The nanobody covers a patch of the bacterial UPF0303 protein TM49_10840 where partly hydrophobic loops lie among helices bearing charged side chains. All structures and binding outcomes here are computed, and none has been tested experimentally.

Target sequence: MSEIEEREQKVADEQSRLVFSRFDEEDAWDLGQRLVARALAHGAPVVINIRTPNRTLFHSALPGSAPDNDVWARRKSNVVFHFHRSSYAVELEHRRKGRTIGPELGLDLKDYADHGGSFPVRIKDVGVVAAITVSGLASADDHGLIVAVLESYLDP

Starting nanobody: EVQLVESGGGLVQPGGSLRLSCAASGFTFKFAEMSWVRQAPGKGLEWVATIYALLDEIDYVDSVKGRFTISRDNAKKSLYLQMNSLRAEDTAVYYCAKGKDDGSSGELDYRGQGTLVTVSS

Co-folded model of the target and the binder:
């Protein structure tokens, strides 16, 4: 199995396991703070965002980040709401298939980024209701920061 | 200006060891995804190993697993490749490579001029 296929399978497993029974404004605030704490511990220059399609629930621009990170955060989370998949899962599939965001998918590149760092908030028996996003590092590291926090949050 | 300078290559007998080093400058090393790639005579580039900035995992090509160890020292802005149990098929020019800053993983932005490793009896 190729490196891309192994990574795809790992992300597919993460998406299947890291499923919420509930998610509200208090969860978003608590998750946001945990992400900030973890990012600050590494000195990571990231933007952290948690939102529904219509509403921002948490947003923090950490030291060293730039407005471009805010733009990328939105573009990544739009992928989550469009595909109901992590933006890293979409990135890996597109790399394997030689596919890109563009007219053939009916998607405008200014609004979508198929790069890791946005992860769906899926509620069991409901579906995707929000997206958790980190922007500022390479795709794998942005994605991994989210997963690390979710592993702890969902498995008390 | 991004600079990557590899060293530590040489001639070694099969079963031997070498430690490659890469001195980096011109970017924030501790946040960069770093890789080793190699090019055997008459062949294309082959990815060898990647060490991530924050992830607690390392990826290796299957042919080197258990024999090679990638590591980094963020204070010294240095990347290393410890190569043990070397085989003739490991003969190649080895390059230190930096990943892109644009949020993509698995794509390489810059590489050094390389250091030659020759494994022969």
């Amino acid at each position: 199995m190729s490196e891309i296929e192994e990574r795809e399978q790992k992300v597919a497993d993460e998406q299947s396991r890291l499923v919420f029974s509930r998610f509200d404004e208090e969860d978003a605030w608590d998750l946001g703070q945990r992400l900030v704490a973890r990012a600050l511990a590494h000195g990571a220059p990231v933007v952290i965002n948690i939102r529904t399609p219509n509403r921002t629930l948490f947003h923090s621009a950490l030291p060293g980040s730039a407005p471009d990170n805010d733009v990328w955060a939105r573009r990544k989370s739009n992928v989550v709401f469009h595909f109901h998949r992590s933006s890293y899962a979409v990135e890996l599939e597109h790399r394997r298939k030689g596919r890109t965001i563009g007219p053939e998918l009916g998607l405008d590149l200014k609004d979508y980024a198929d790069h890791g760092g946005s992860f769906p908030v899926r509620i069991k028996d409901v579906g995707v209701v929000a997206a958790i996003t980190v922007s500022g590092l390479a795709s794998a590291d942005d994605h991994g920061l989210i997963v690390a926090v979710l592993e702890s949050y969902l498995d008390p | 200006e991004v600079q990557l300078v590899e060293s530590g290559g040489g001639l070694v007998q099969p079963g031997g060891s070498l430690r490659l080093s890469c001195a980096a400058s011109g970017f924030t090393f501790k946040f960069a995804e770093m890789s080793w790639v190699r090019q055997a005579p008459g062949k294309g580039l082959e990815w060898v190993a990647t060490i991530y900035a924050l992830l607690d995992e390392i990826d290796y090509v299957d042919s080197v697993k258990g024999r090679f160890t990638i590591s980094r020292d963020n204070a010294k802005k240095s990347l290393y490749l410890q190569m043990n149990s070397l085989r003739a098929e490991d003969t190649a020019v080895y390059y230190c490579a930096k990943g892109k800053d644009d949020g993509s993983s698995g794509e390489l932005d810059y590489r050094g001029q390389g250091t030659l490793v020759t494994v022969s009896s």

Numbering is sequential along each chain, not an antibody scheme. Initially, binder Phe31 in CDR1 rests on target Gly43, Ala44, Pro45 and Leu137. The CDR2 backbone hydrogen-bonds to target Asp141, while binder Glu57 and Asp59 pair with target Lys10 and Arg7. CDR3 reaches target Arg95, Ser139 and Ala140. Each mutant is compared with its parent, the best design so far.

Would F31P+Y52F+E57M disrupt binding to the target?

Result: Yes, predicted binding suffers, and the parent stays. The mutant, which cannot be placed confidently, lacks the ring covering target Leu137, the hydroxyl available to target Arg7 and the charge facing target Lys10. Any of these losses could matter.

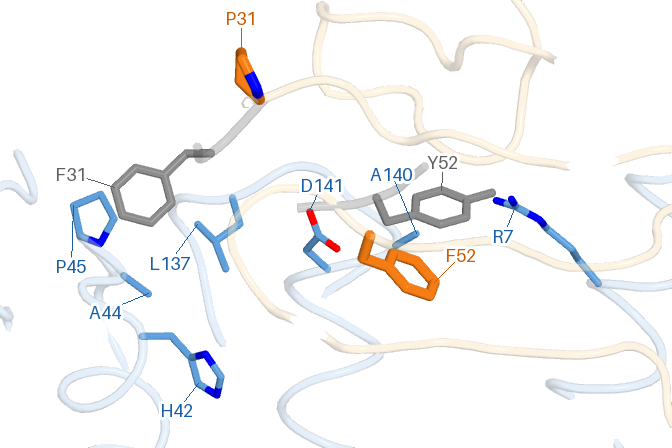
F31P+Y52F near target Arg7, Pro45 and Leu137, with old side chains gray, new ones orange and target residues blue. The close-ups each come from a single predicted structure, whose polar contacts are dashed; the description keeps to bonds found in a majority of the models.

Does E57Y+G106W sacrifice binding strength?

Result: Yes, modelled strength falls, and no reliable pose emerges. Tyrosine cannot keep the salt bridge to target Lys10, and tryptophan adds bulk where a flexible CDR3 glycine only grazes target Arg95.

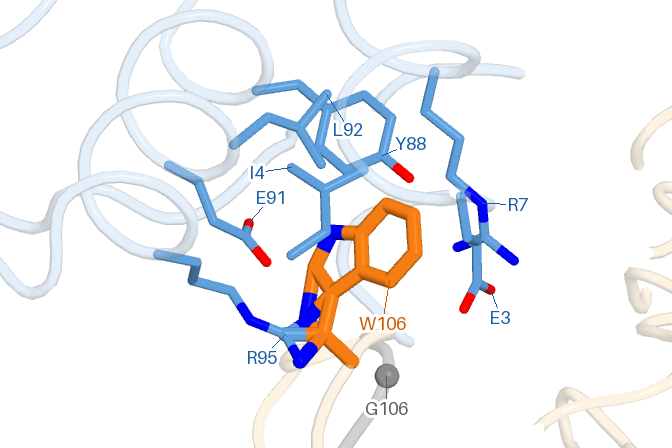
G106W near target Tyr88, Glu91 and Arg95.

Evaluate F31N+S105G+E107G: better binder, worse binder, or equivalent?

Result: A better predicted binder, and the new parent. Binder Asn31 keeps only the packing on target Leu137, while neighboring Lys30 gains hydrogen bonds to the backbone of target His42 and Gly43. Binder residue 105 trades bonds to target Arg95 and Ala140 for one to His115, and residue 107 still has no steady partner. Binder Leu54 gains target Leu145, while binder Gly103 loses a backbone bond to target Ser139. No single mutation can take the credit.

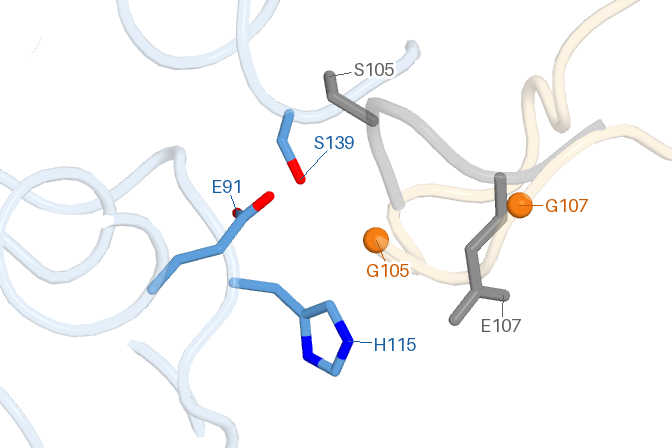
S105G+E107G near target Glu91, His115 and Ser139, with the old binder laid onto the new pose.

Would N31L be considered an affinity-maturing change?

Result: No, it erodes predicted affinity and leaves the pose uncertain. Binder Asn31 leans on target Leu137, which should be a reasonable partner for leucine, so the contacts do not explain the loss.

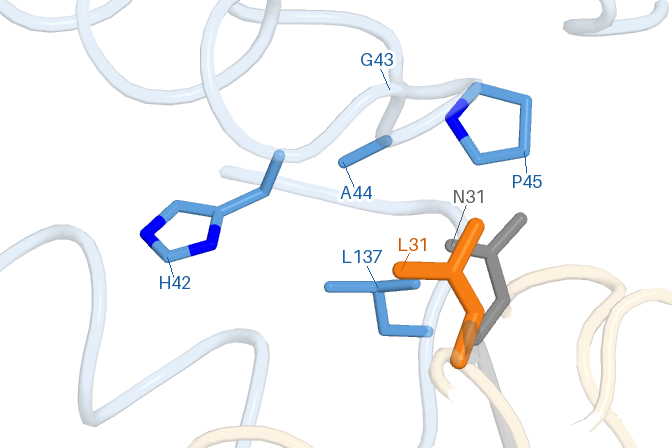
N31L near target His42, Ala44 and Leu137.

Would N31Q+G105Y be preferred over the parent for engaging the target?

Result: No, the parent is predicted to bind better. Glutamine lengthens the side chain beside target Leu137, and tyrosine replaces a glycine whose backbone bonds to target His115. Either might strain the fit, though there is no dependable pose to check.

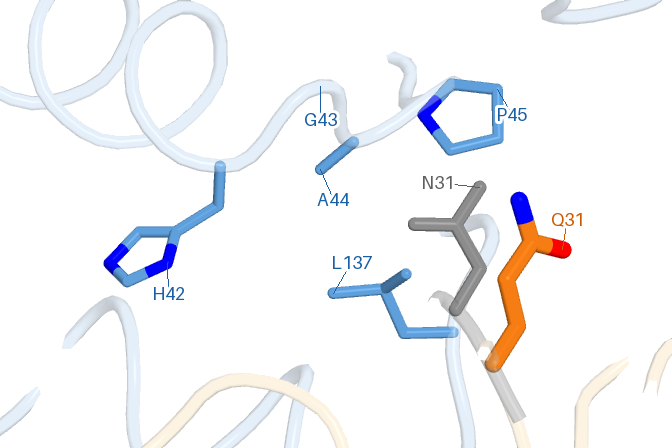
N31Q near target Gly43, Pro45 and Leu137.

Would L54N+G103H+G106L disrupt binding?

Result: Yes, modelled binding is severely disrupted, with no settled pose. Polar asparagine replaces a leucine nestled against target His42, Leu137 and Leu145. Two CDR3 glycines that skim target His115 also acquire side chains, possibly crowding the loop.

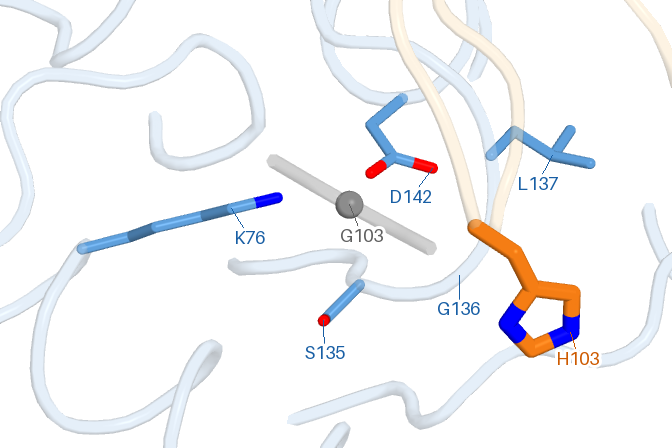
G103H overlaid on the parent's pose, near target Lys76, Ser135 and Asp142.

Does A53K+K100L sacrifice binding strength?

Result: Yes, computed strength drops sharply, and no convincing complex forms. Binder Ala53 bonds to target Asp141 through its backbone, an arrangement that a long lysine may disturb despite its complementary charge. Binder Lys100 only brushes target Ala138, so its part is unclear.

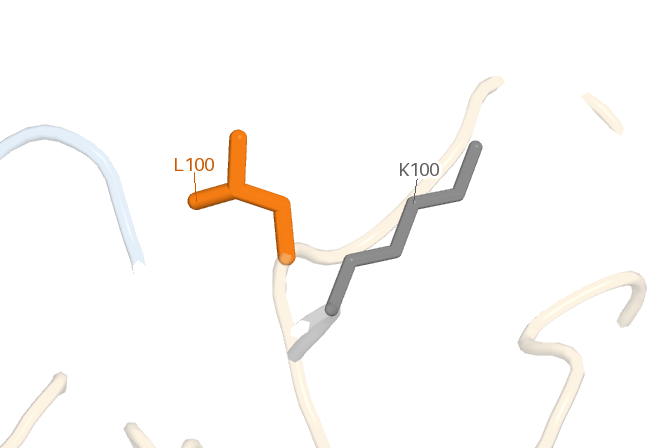
K100L overlaid on the parent's pose, with no target residue close enough to draw.

Evaluate E57M+D102F: better binder, worse binder, or equivalent?

Result: A far worse predicted binder, with uncertain placement. Methionine removes the charge paired with target Lys10, while phenylalanine puts a large ring where aspartate lightly meets target Asn69 and Gly136.

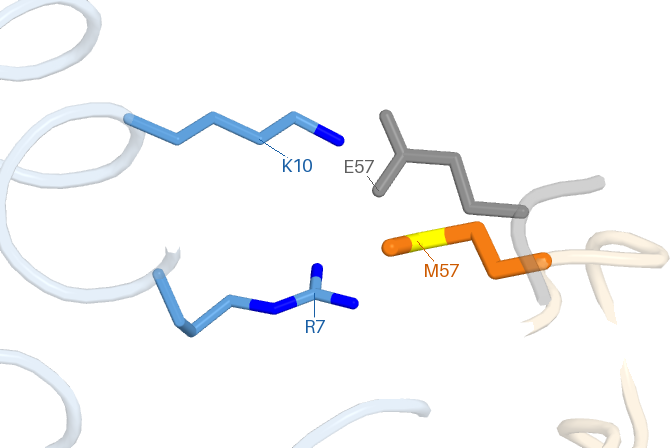
E57M overlaid on the parent's pose, near target Arg7 and Lys10.

Would A53I+E57T+G103S count as affinity maturation?

Result: No, predicted affinity erodes, and the pose is unresolved. Isoleucine adds branching beside the backbone bond to target Asp141, threonine gives up the bridge to target Lys10, and serine replaces a glycine grazing target Trp72 and Ser135. Their effects cannot be separated.

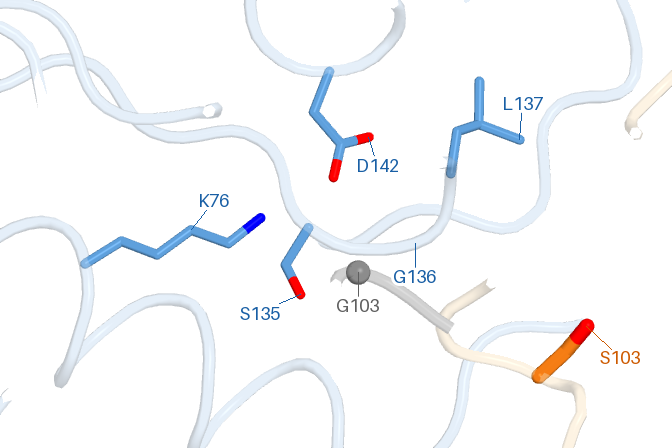
G103S overlaid on the parent's pose, near target Lys76, Ser135 and Gly136.

Would N31F+L55P+S104Y be preferred over the parent?

Result: No, the parent is expected to bind far better, and the mutant finds no clear placement. Proline lacks the amide hydrogen that binder Leu55 probably donates to target Asp141. Tyrosine may crowd target Trp72, where serine fits, while binder residue 31 regains its original ring.

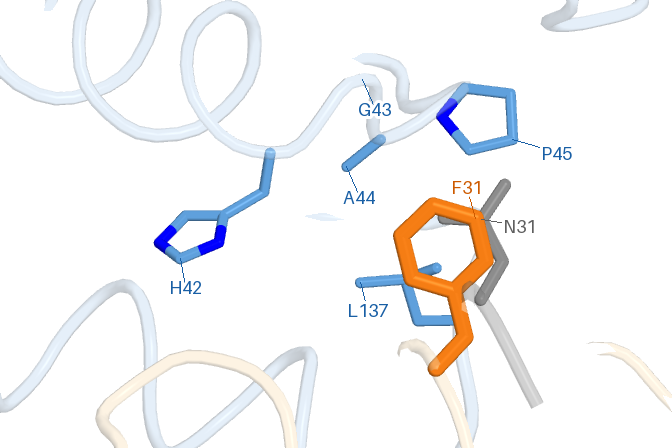
N31F near target Ala44, Pro45 and Leu137.

Would L54Y disrupt binding?

Result: Yes, this mutation alone badly disrupts predicted binding. Binder Leu54 sits against target His42, Leu137 and Leu145 while its backbone holds target Asp141. Tyrosine may be too long here or may bury its hydroxyl without a partner, although no trustworthy pose confirms either.

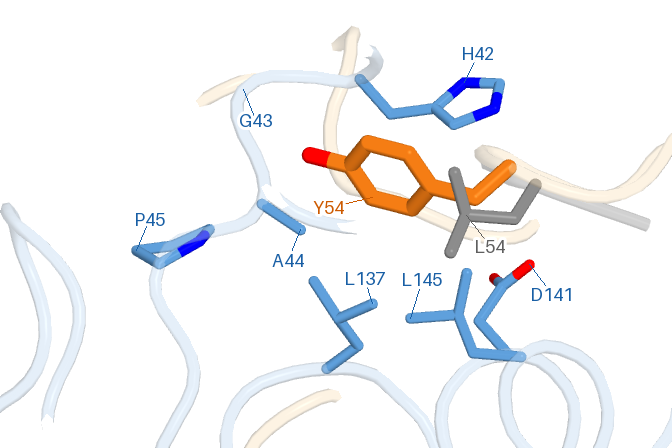
L54Y near target His42, Leu137 and Leu145.

Does D101T sacrifice binding strength?

Result: No, modelled strength improves, and this mutant becomes the parent. Aspartate only skims the target loop around Leu137, whereas threonine packs against that leucine, plausibly because a neutral, methyl-bearing side chain suits it. Binder Asp102 now lies against target Trp72, salt-bridges to Lys76 and hydrogen-bonds to Ser135. In exchange, binder Ser104 leaves target Trp72, and binder Lys30 loses its bond to target Gly43.

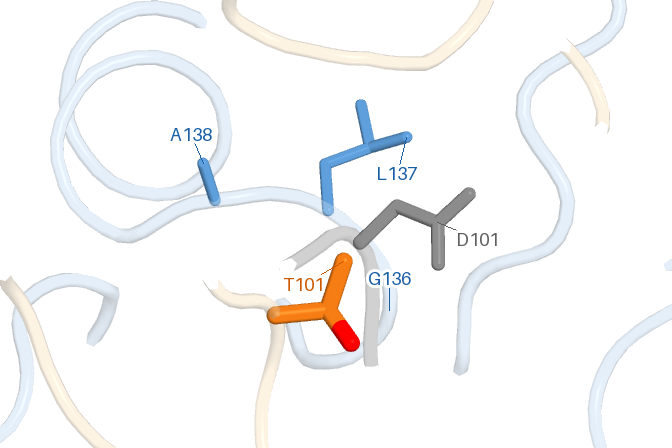
D101T near target Gly136, Leu137 and Ala138.

Evaluate N31M+T101Q+D102L: better binder, worse binder, or equivalent?

Result: Far worse in prediction, without a credible pose. Leucine cannot reproduce the polar links from binder Asp102 to target Lys76 and Ser135. The other mutations lengthen two side chains already touching target Leu137.

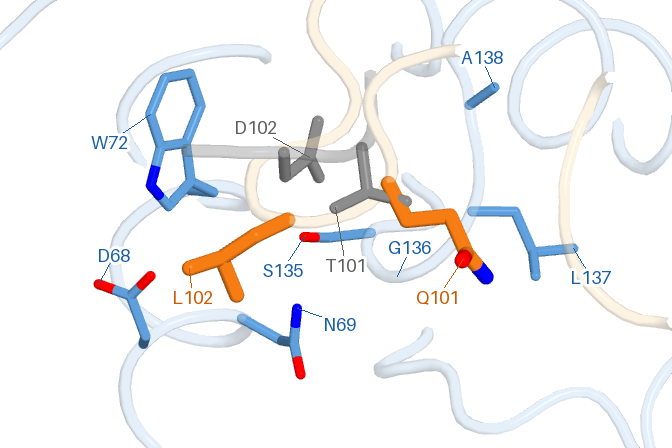
T101Q+D102L overlaid on the parent's pose, near target Trp72, Ser135 and Leu137.

Would Y52K+K100R+D102G mature affinity?

Result: No, computed affinity falls steeply, and placement is doubtful. Lysine replaces a tyrosine that touches target Ala140 and hydrogen-bonds to target Arg7, inviting repulsion from the arginine. Glycine removes the bridge to target Lys76, while K100R preserves the charge at a marginal contact.

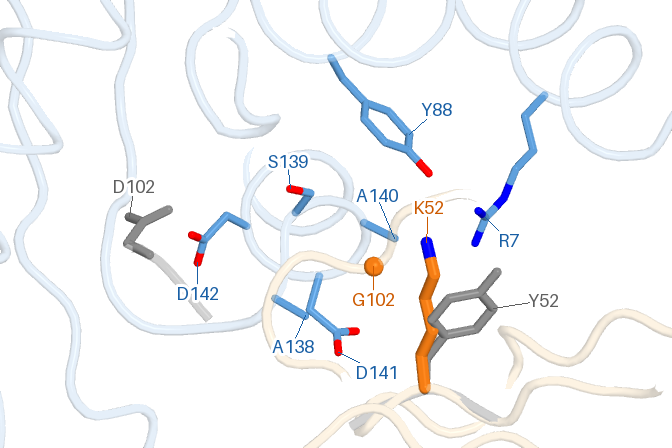
Y52K+D102G overlaid on the parent's pose, near target Arg7, Ala140 and Asp142.

Would L54F+G103S be preferred over the parent?

Result: Yes, it is predicted to bind better and is carried forward. Binder Phe54 retains leucine's contacts with target His42, Leu137 and Asp141 and adds Gly144 and Leu145. Binder Ser103 settles against target Trp72, which glycine hardly reaches. Binder Asn31 takes over from Lys30 in bonding to the backbone of target His42, and also reaches target Gly43. The contrast with L54Y suggests that the hydroxyl is the problem, though the backgrounds differ.

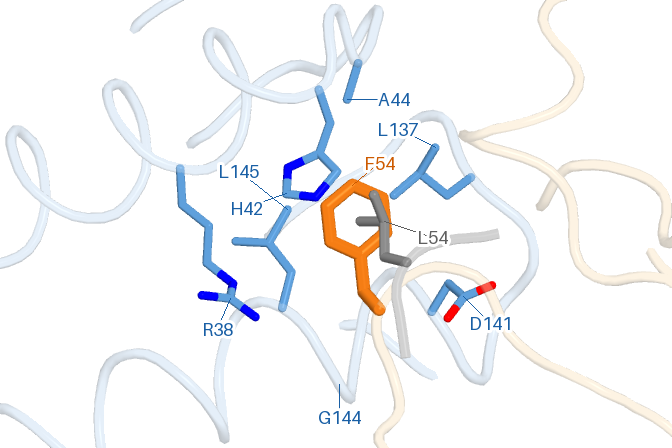
L54F near target His42, Leu137, Gly144 and Leu145.

Would N31L+D56P+G99I disrupt binding?

Result: No, it enhances predicted binding and is kept. Binder Leu31 packs against target His42 and Ala44, giving up asparagine's hydrogen bonds and its contact with target Leu137. Binder Ile99 gains target Ala138. Binder Pro56, like the aspartate it replaces, has no steady contact, but may shape CDR2, where Leu55 now meets target Ala140. Since N31L alone lowers predicted affinity in an earlier parent, it either depends on context or is outweighed by its companions.

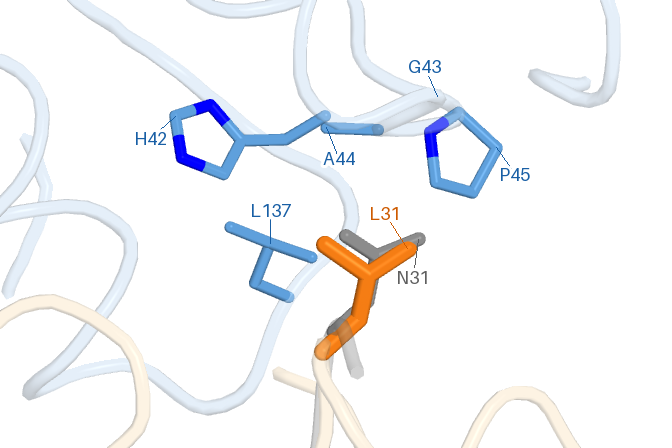
N31L near target His42, Gly43 and Ala44.

This mutant is the best design overall, predicted to bind far better than the start and modelled with a confident interface. It carries F31L+L54F+D56P+G99I+D101T+G103S+S105G+E107G.

Final nanobody: EVQLVESGGGLVQPGGSLRLSCAASGFTFKLAEMSWVRQAPGKGLEWVATIYAFLPEIDYVDSVKGRFTISRDNAKKSLYLQMNSLRAEDTAVYYCAKIKTDSSGGGLDYRGQGTLVTVSS

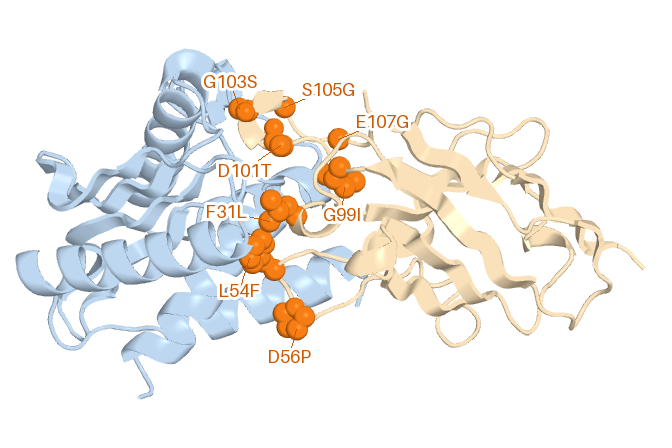
The final complex, with the target pale blue, the binder pale orange and side chains that differ from the start as orange spheres.

The predictions favor a binder that covers the target's hydrophobic patch: Phe54 against target His42, Leu137 and Leu145, Thr101 against target Leu137, and Ile99 against target Ala138. Of these, only Thr101 has its benefit isolated. Binder position 31 accepts asparagine or leucine, depending on context.

Around that patch, they favor a CDR2 backbone that bonds to target Asp141, with Ala53 kept small and Tyr52 and Leu55 lying on target Ala140. Acidic binder residues 57 and 59 suit the basic patch of target Arg7 and Lys10, and framework Lys65 pairs with target Glu3 and Glu6. In CDR3, Asp102 engages target Lys76 and Ser135, while the binder's small Ser103 meets target Asn69 and Trp72.

The clearest binder mutation to avoid is tyrosine at 54. Asparagine at 54, proline at 55, loss of the acid at 57 or 102, and bulky residues at 53 or 103 to 106 also accompany weaker predicted binding, although each appears only alongside other mutations.